Mutating a Nanobody Against an Acinetobacter towneri DUF551 Protein

The target is a DUF551 domain-containing protein from Acinetobacter towneri, possibly just one domain of it: MTDIHKEIDSLKAKSGYSGKPQQWQYGFDLACRELDKSKTVQGWISVDDNLPETEPNTVGVVCVVVCSLGNVYRARYTHDVDVGVDTKYWSEFAVNYNGKEYEHYEINAKITHWMPLPEPPTKECG

The starting nanobody, numbered sequentially along its chain, is: QVQLQESGGGLVQPGGSLRLSCAASGTIIGRHPAGWYRQAPGKERELVASIFSYDRIYYAESVEGRFTISRDNVKNTLYLQMNSLKPEDTAMYYCRDIMIKSWGQGTQVTVSS

Predicted complex (target, then binder):
């Protein structure tokens, strides 16, 4: 259970949500969904619940992952399509250019959770 | 420049065994996903077994339990141990480096009484 859901429940209680008109409730729910998106966007996604979309036969999409031993690092989710092969797996972040194409290498670890690479911070004194 | 050379095919009776080898040059087979494919007369080339990095191995349903893919990174060689062979295993067998998409020339396996 995430802290944001407790905060939303607390805000509903404090605001008198159940006694408000439907238009107010709709606006409140929309704001909470947007807040939930911003606060839980940093949350881990279980590989059992969802996997990132990735383009076939590319080096894959970069994500932040955690393995079963608790190590956190960058990795790629890759999709290989070939004659009789259609498989997706986690690859090492590092790739090798062999003079013709990039080679990617499967991670020898059980990845349990992932999240998208975070957006860079916004510069404030630009 | 990349060369894959299969060997170990031949004529064998039903229930027999063969071990196919694929010697690689111009590539390091142990660093790439690789597979064994086969093509029977009048049929499309089909995946028989594949091995990805860190021993993630897949077999076609028709061969599971009878065939074993493996590799020897010192010899830069991919293997297919084929046991309990059946006439329907008769085909030309090909080695493939799946990363660079290279084929070998093939080796014939014929299973007949």
């Amino acid at each position: 259970m995430t802290d944001i859901h407790k905060e939303i429940d607390s805000l509903k209680a404090k605001s008198g949500y159940s006694g408000k008109p439907q238009q107010w409730q709709y606006g409140f729910d929309l704001a909470c969904r947007e807040l939930d998106k911003s606060k839980t966007v940093q949350g881990w996604i279980s590989v059992d619940d969802n996997l990132p979309e990735t383009e076939p036969n590319t080096v894959g999409v970069v994500c932040v992952v955690v393995c079963s031993l608790g190590n956190v690092y960058r990795a790629r989710y890759t999709h290989d399509v070939d004659v009789g092969v259609d498989t997706k797996y986690w690859s090492e972040f590092a790739v090798n250019y062999n003079g013709k194409e990039y080679e990617h290498y499967e991670i020898n670890a059980k990845i349990t959770h992932w999240m998208p690479l975070p957006e860079p911070p916004t510069k404030e004194c630009g | 420049q990349v060369q894959l050379q299969e060997s170990g095919g031949g004529l064998v009776q039903p229930g027999g065994s063969l071990r196919l080898s694929c010697a690689a040059s111009g590539t390091i087979i142990g660093r790439h996903p690789a597979g064994w494919y086969r093509q029977a007369p009048g049929k499309e080339r089909e995946l028989v077994a594949s091995i990805f990095s860190y021993d993630r191995i897949y077999y076609a349903e028709s061969v599971e339990g009878r065939f074993t893919i493996s590799r020897d990174n010192v010899k830069n060689t991919l293997y297919l141990q084929m046991n309990s062979l059946k006439p329907e295993d008769t085909a030309m067998y090909y080695c493939r480096d799946i990363m660079i998409k290279s084929w070998g020339q093939g080796t014939q396996v014929t299973v007949s009484s």

Every structure and every effect on binding here is a computer prediction, not a measurement.

1. The binder's R31, in CDR1, grazes target Y105. What does R31Y do to binding strength? Predicted strength falls sharply, and the starting design remains the incumbent. The variant cannot be placed reliably on the target, and so faint an original contact does not explain why.

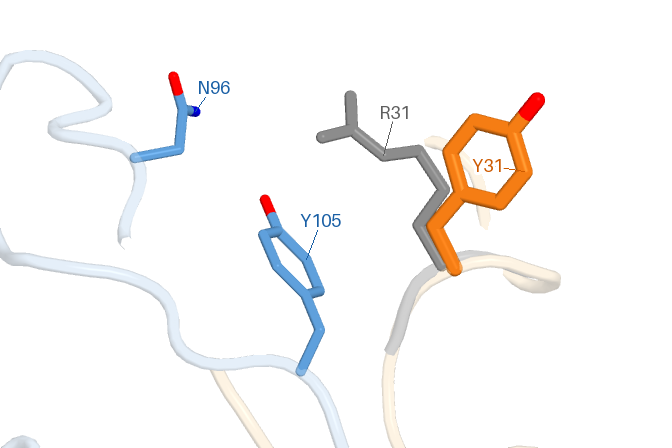
R31Y overlaid on the earlier pose near target N96 and Y105, with the old side chain gray, the new one orange and target residues blue. Dashes in these pictures mark polar contacts in a single prediction; some don't hold up in repeat predictions, and the text doesn't count them.

2. In CDR2, the binder's R56 hydrogen-bonds to target T87, lies against Y89 and forms a salt bridge with E106. Would R56S help or hurt? It is predicted to hurt badly. No dependable pose emerges, probably because serine has neither the reach nor the charge for those contacts.

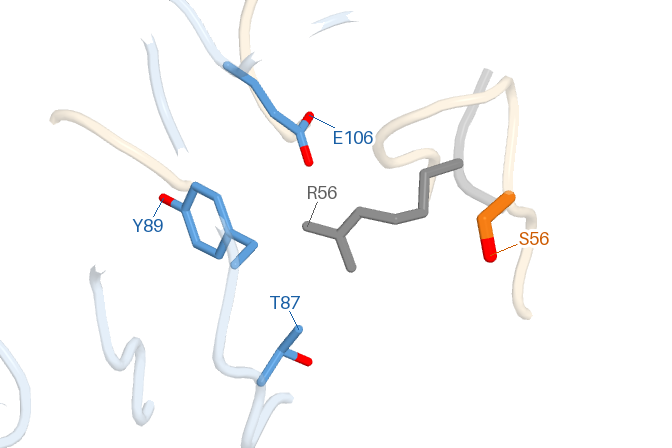
R56S with target T87, Y89 and E106.

3. The binder's S53, also in CDR2, just brushes target E106. Is it true that the S53P variant binds less tightly than the incumbent? True, as modelled. Its placement is uncertain; proline removes a backbone NH and restricts the chain, which may distort the loop.

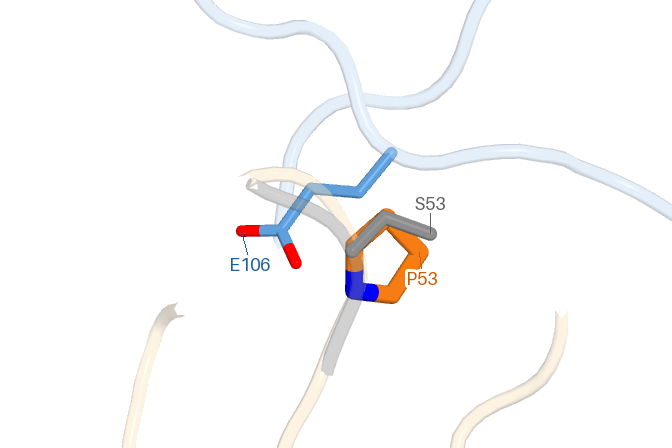
S53P overlaid on the earlier pose beside target E106.

4. Back at the binder's R31, with its faint touch on target Y105, does R31I bring stronger binding? No, predicted binding weakens, and the pose is unreliable. Isoleucine and tyrosine both remove a positive charge, which may matter near this acidic surface.

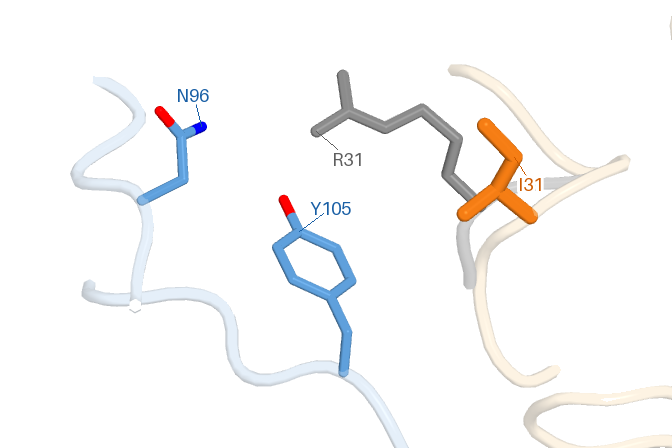
R31I overlaid on the earlier pose near target N96 and Y105.

5. The binder's F52, in CDR2, rests against the target's strand residues V85, T87 and Y89. Is the F52R variant worse at binding? No, it is predicted to be better, and it becomes the incumbent. R52 keeps the T87 contact and adds a salt bridge to target E106, while binder R31 settles against target Y105 and binder I98 against target V85. Arginine seems able to supply both packing and a complementary charge.

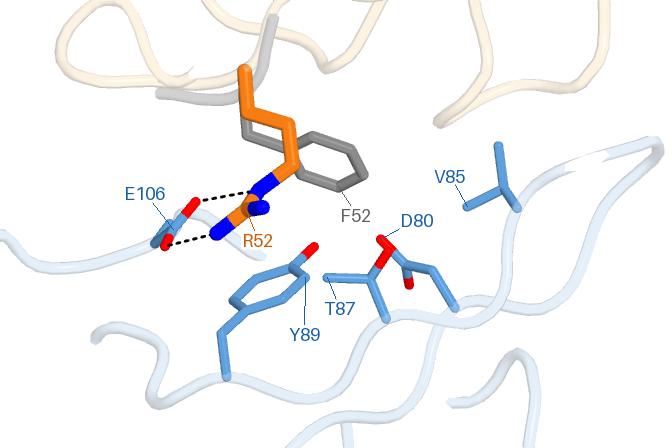
F52R with target D80, V85, T87, Y89 and E106.

6. The binder's P33, in CDR1, only skims target D80. Briefly, what of P33G and binding? The prediction is severe impairment, with no trustworthy pose. Proline may matter for the loop's shape, which flexible glycine would hold poorly.

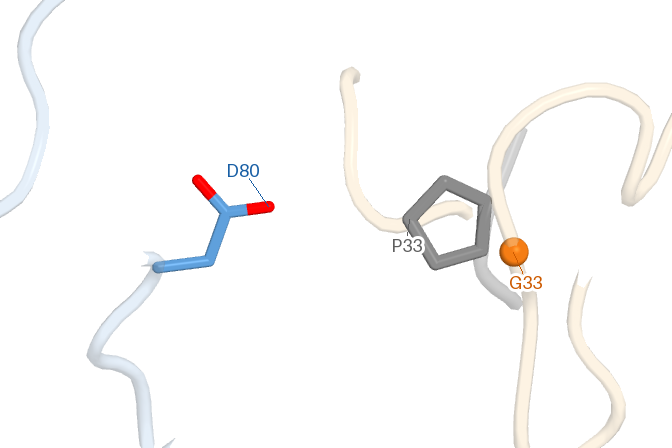
P33G with target D80.

7. The binder's R52 contacts target T87 and pairs with E106. How does R52K affect binding strength? Computed strength drops steeply. Lysine keeps the salt bridge but loses T87. Binder M99 gains contact with target Y105, but binder R31 leaves it, and binder K101 loses a hydrogen bond to the target's V81 backbone. Charge alone appears insufficient, so arginine's broad, flat tip probably counts too.

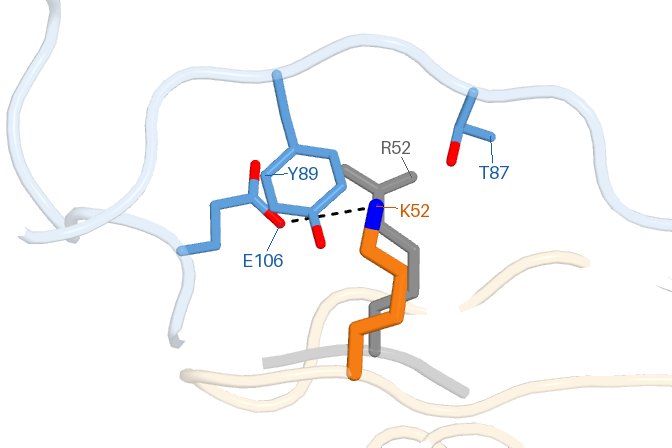
R52K with target T87, Y89 and E106.

8. In the incumbent, binder R56 lies along target E106 and forms a salt bridge with it. Would R56K help or hurt? Neither, really: predicted binding is about the same, and the incumbent stays. Lysine gives up the packing but retains the salt bridge, apparently this position's main job in this design.

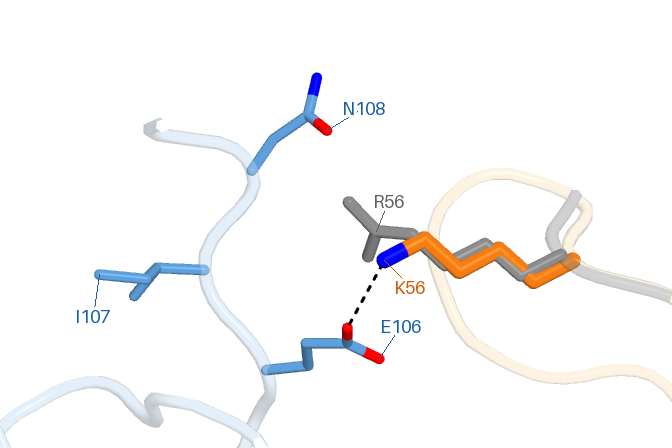
R56K with target E106, I107 and N108.

9. Binder R31 now sits against target Y105. Is it true that R31I, made in this setting, binds less tightly than the incumbent? True, the prediction is weaker binding. Isoleucine still touches Y105, so the contacts leave the loss unexplained, though the missing charge is again a candidate.

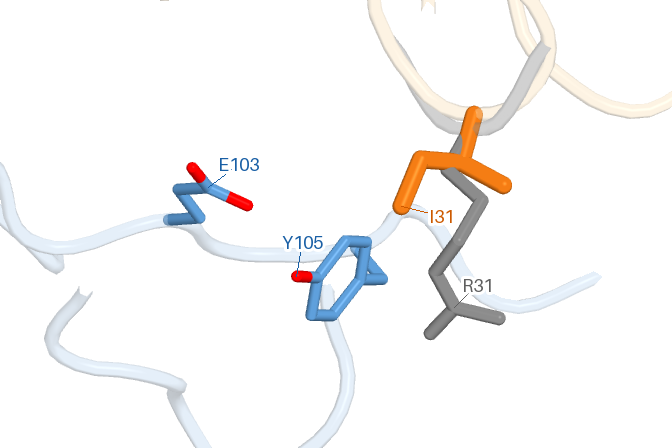
R31I with target E103 and Y105.

10. Consider binder R52 again, touching target T87 and paired with E106. Does R52E bring stronger binding? No, modelled binding weakens greatly, and no convincing pose is found. Glutamate would face another carboxylate, probably turning attraction into repulsion.

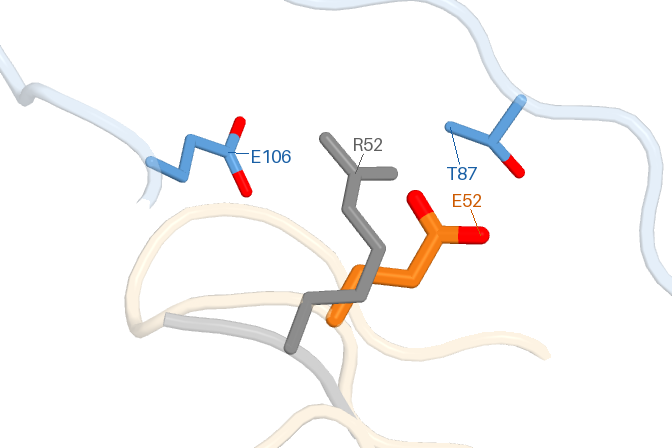
R52E overlaid on the earlier pose with target T87 and E106.

11. In CDR3, the binder's R96 presses against target D82 and forms a salt bridge with it. Is the R96K variant worse at binding? Yes, it is predicted to be worse. The bridge survives without the packing, while binder I98 loses target D82 and V85, and binder R31 loses target Y105. Arginine's shape may help seat the neighbouring residues.

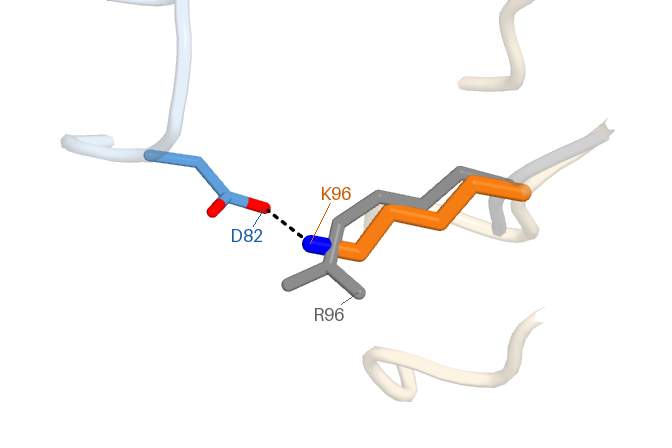
R96K with target D82.

12. Given the same pairing of binder R96 with target D82, what, in short, does R96Q do? It heavily impairs predicted binding and leaves the pose in doubt. Glutamine can hydrogen-bond but is neutral, so its poorer showing than lysine suggests that the charge matters.

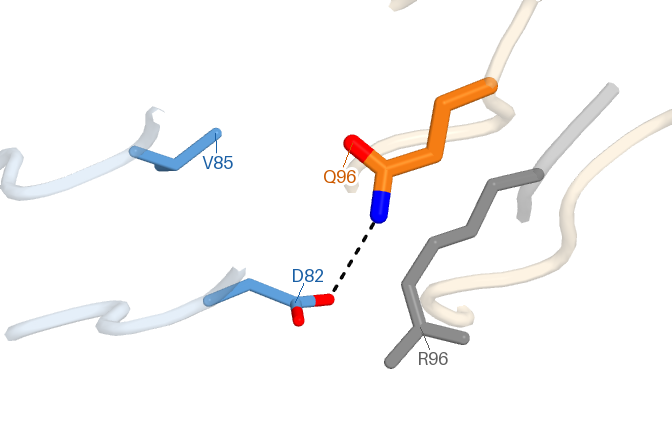
R96Q with target D82 and V85.

13. The binder's Y54, in CDR2, hydrogen-bonds to the backbone of target E106 and leans on I107 and N108. What is the impact of Y54L? Predicted binding strength decreases. Leucine makes no lasting target contact, and binder R56 stops lying against target E106. The large aromatic side chain is probably needed to reach this loop.

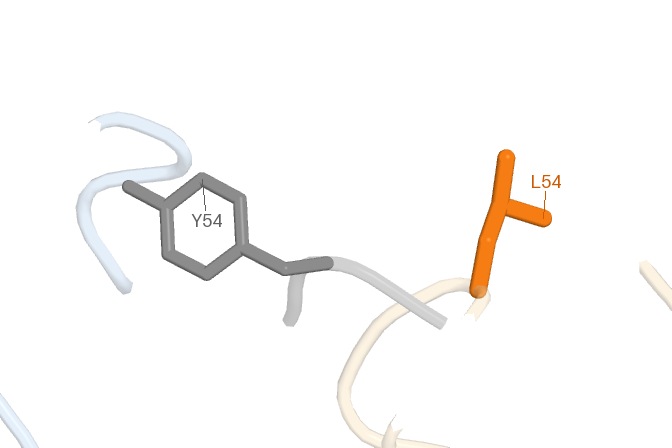
Y54L, with the old binder laid onto the new pose.

14. Return to binder R96, the charged partner of target D82. Would R96V help or hurt? It is expected to hurt a great deal, and the variant has no reliable placement. Short, nonpolar valine offers the aspartate neither a charge nor a hydrogen bond, the likely cause.

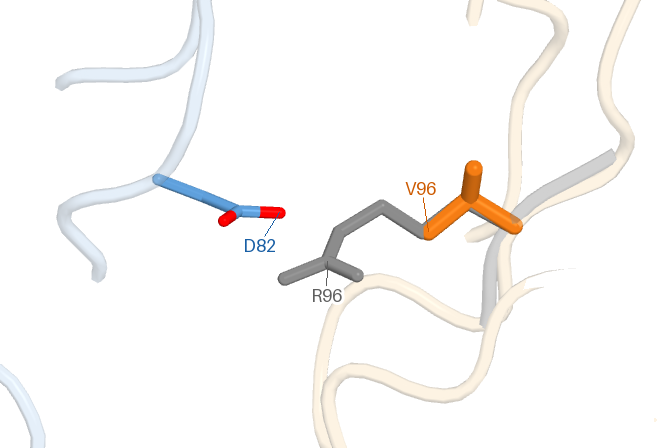
R96V overlaid on the earlier pose beside target D82.

15. Binder S53 still makes only glancing contact with target E106. Is it true that the S53R variant binds less tightly than the incumbent? False: it is predicted to bind far more tightly, and it takes over as incumbent, with F52R retained. R53 forms a salt bridge with target E92, lies along E106 and hydrogen-bonds to that residue's backbone. Binder R56 gains a hydrogen bond to target N108, though binder R52 lets go of target T87. The long, positive side chain seems to recruit an acid that serine could not reach.

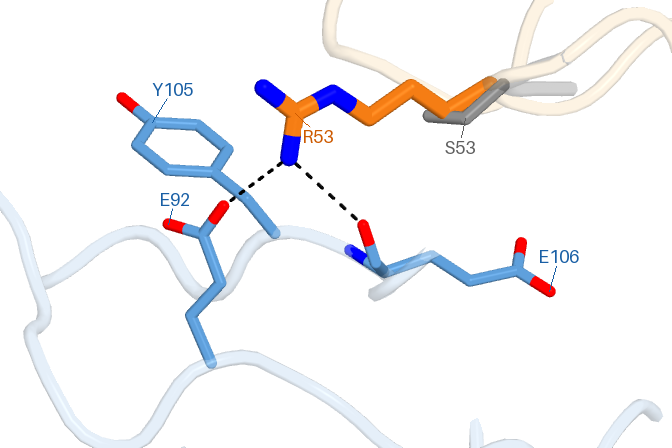
S53R with target E92, Y105 and E106.

16. The binder's M99, in CDR3, nestles against target E103 and H104. Does M99F bring stronger binding? No, computed binding weakens. Phenylalanine keeps both contacts and adds target E101, and binder H32 comes to rest against target E103, but binder R52 loses target Y89. Perhaps the rigid ring shifts the fit where flexible methionine adapts.

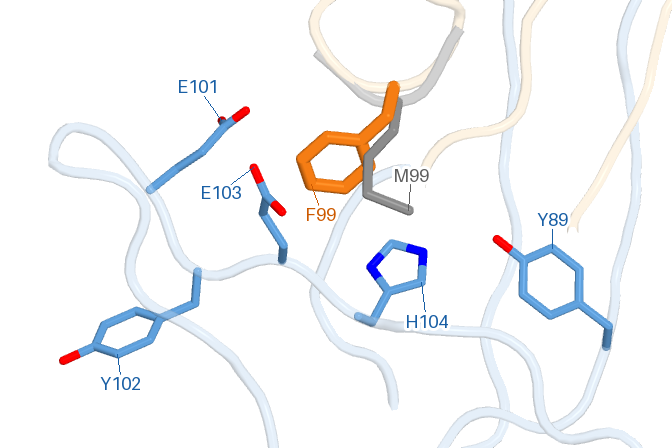
M99F with target Y89, E101, Y102, E103 and H104.

17. Binder R56 now hydrogen-bonds to target N108 and the I107 backbone, besides lying against E106 and pairing with its charge. Is the R56K variant worse at binding? Yes, far worse in the prediction, with no credible pose. The same mutation was neutral before S53R. Arginine now serves several partners at once, which lysine's single amino group probably cannot do.

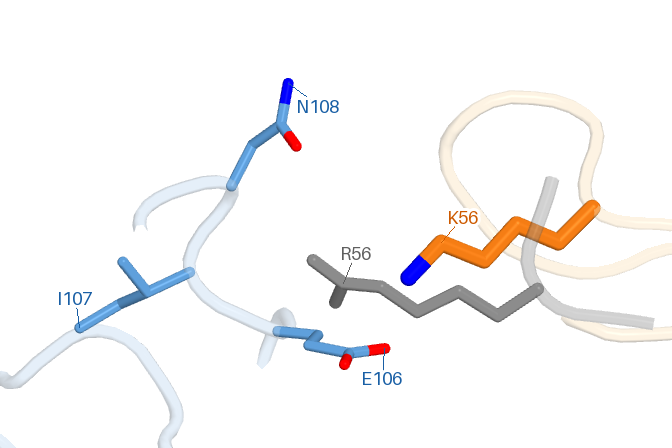
R56K with target E106, I107 and N108.

18. The binder's I98, in CDR3, fits against target D82 and V85. In brief, what of I98V? Predicted binding suffers greatly, and the pose becomes uncertain. Valine is just one carbon smaller, which suggests that this spot needs close filling, although that hardly explains the size of the loss.

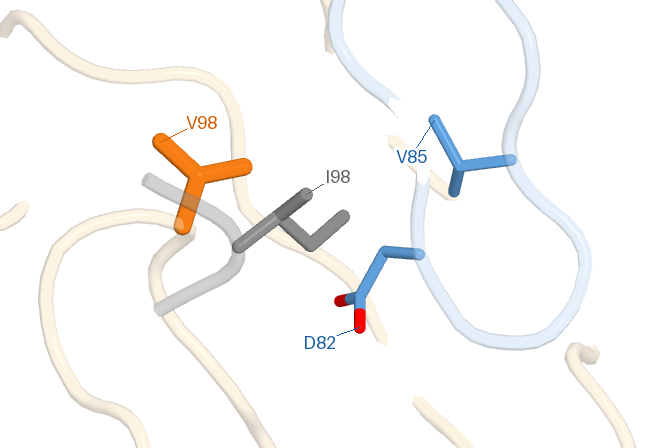
I98V overlaid on the earlier pose with target D82 and V85.

19. Binder P33 lightly touches target D80 and Y89. What does P33L do to binding strength? Modelled strength falls a long way. Leucine reaches target V85 and binder I98 meets target D80, but binder K101 loses its bonds to target D82 and the V81 backbone, and binder R56 loses its bond to the target's I107 backbone. Since glycine also fares badly, proline's ring probably sets a geometry that other contacts depend on.

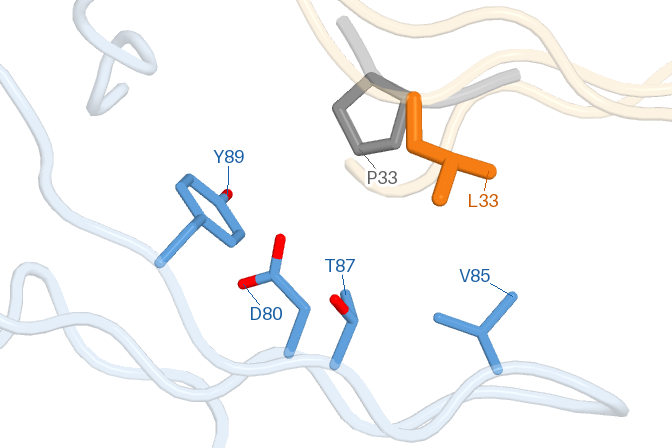
P33L with target D80, V85, T87 and Y89.

The best design overall carries F52R and S53R, and is predicted to bind far better than the start, with a confidently modelled interface: QVQLQESGGGLVQPGGSLRLSCAASGTIIGRHPAGWYRQAPGKERELVASIRRYDRIYYAESVEGRFTISRDNVKNTLYLQMNSLKPEDTAMYYCRDIMIKSWGQGTQVTVSS

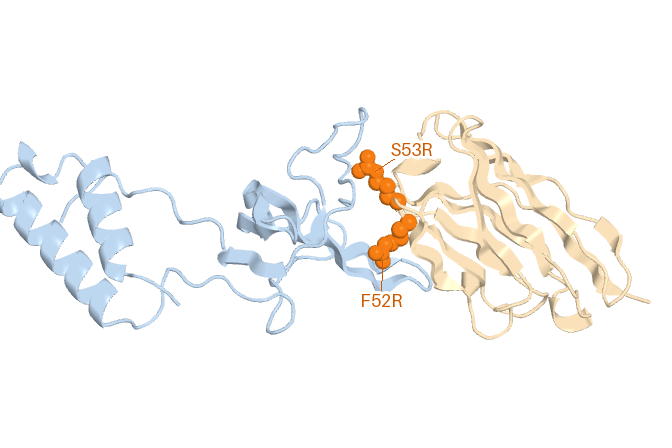
The final complex, with the target pale blue, the binder pale orange and the side chains that differ from the start as orange spheres.

What does this target want from a binder? The predictions favor arginines facing its acidic residues: binder R52, R53 and R56 around target E106, with R53 also reaching E92, and binder R96 at target D82. They also favor tyrosine at binder position 54 against target I107 and N108, isoleucine at 98 against D82 and V85, methionine at 99 against E103 and H104, arginine at 31 beside Y105, and proline at 33. Binder H32, Y37, L47 and K101 contact target E103, V83, G84 and D82 respectively, but no variant tests them.

The predictions argue against neutral residues at binder positions 31, 56 and 96, an acid at 52, proline at 53, trimming 54 or 98, and added bulk at 33 or 99. They also warn against treating lysine as arginine's equal: it is tolerated only at 56, and only before that position takes on hydrogen bonds to target I107 and N108.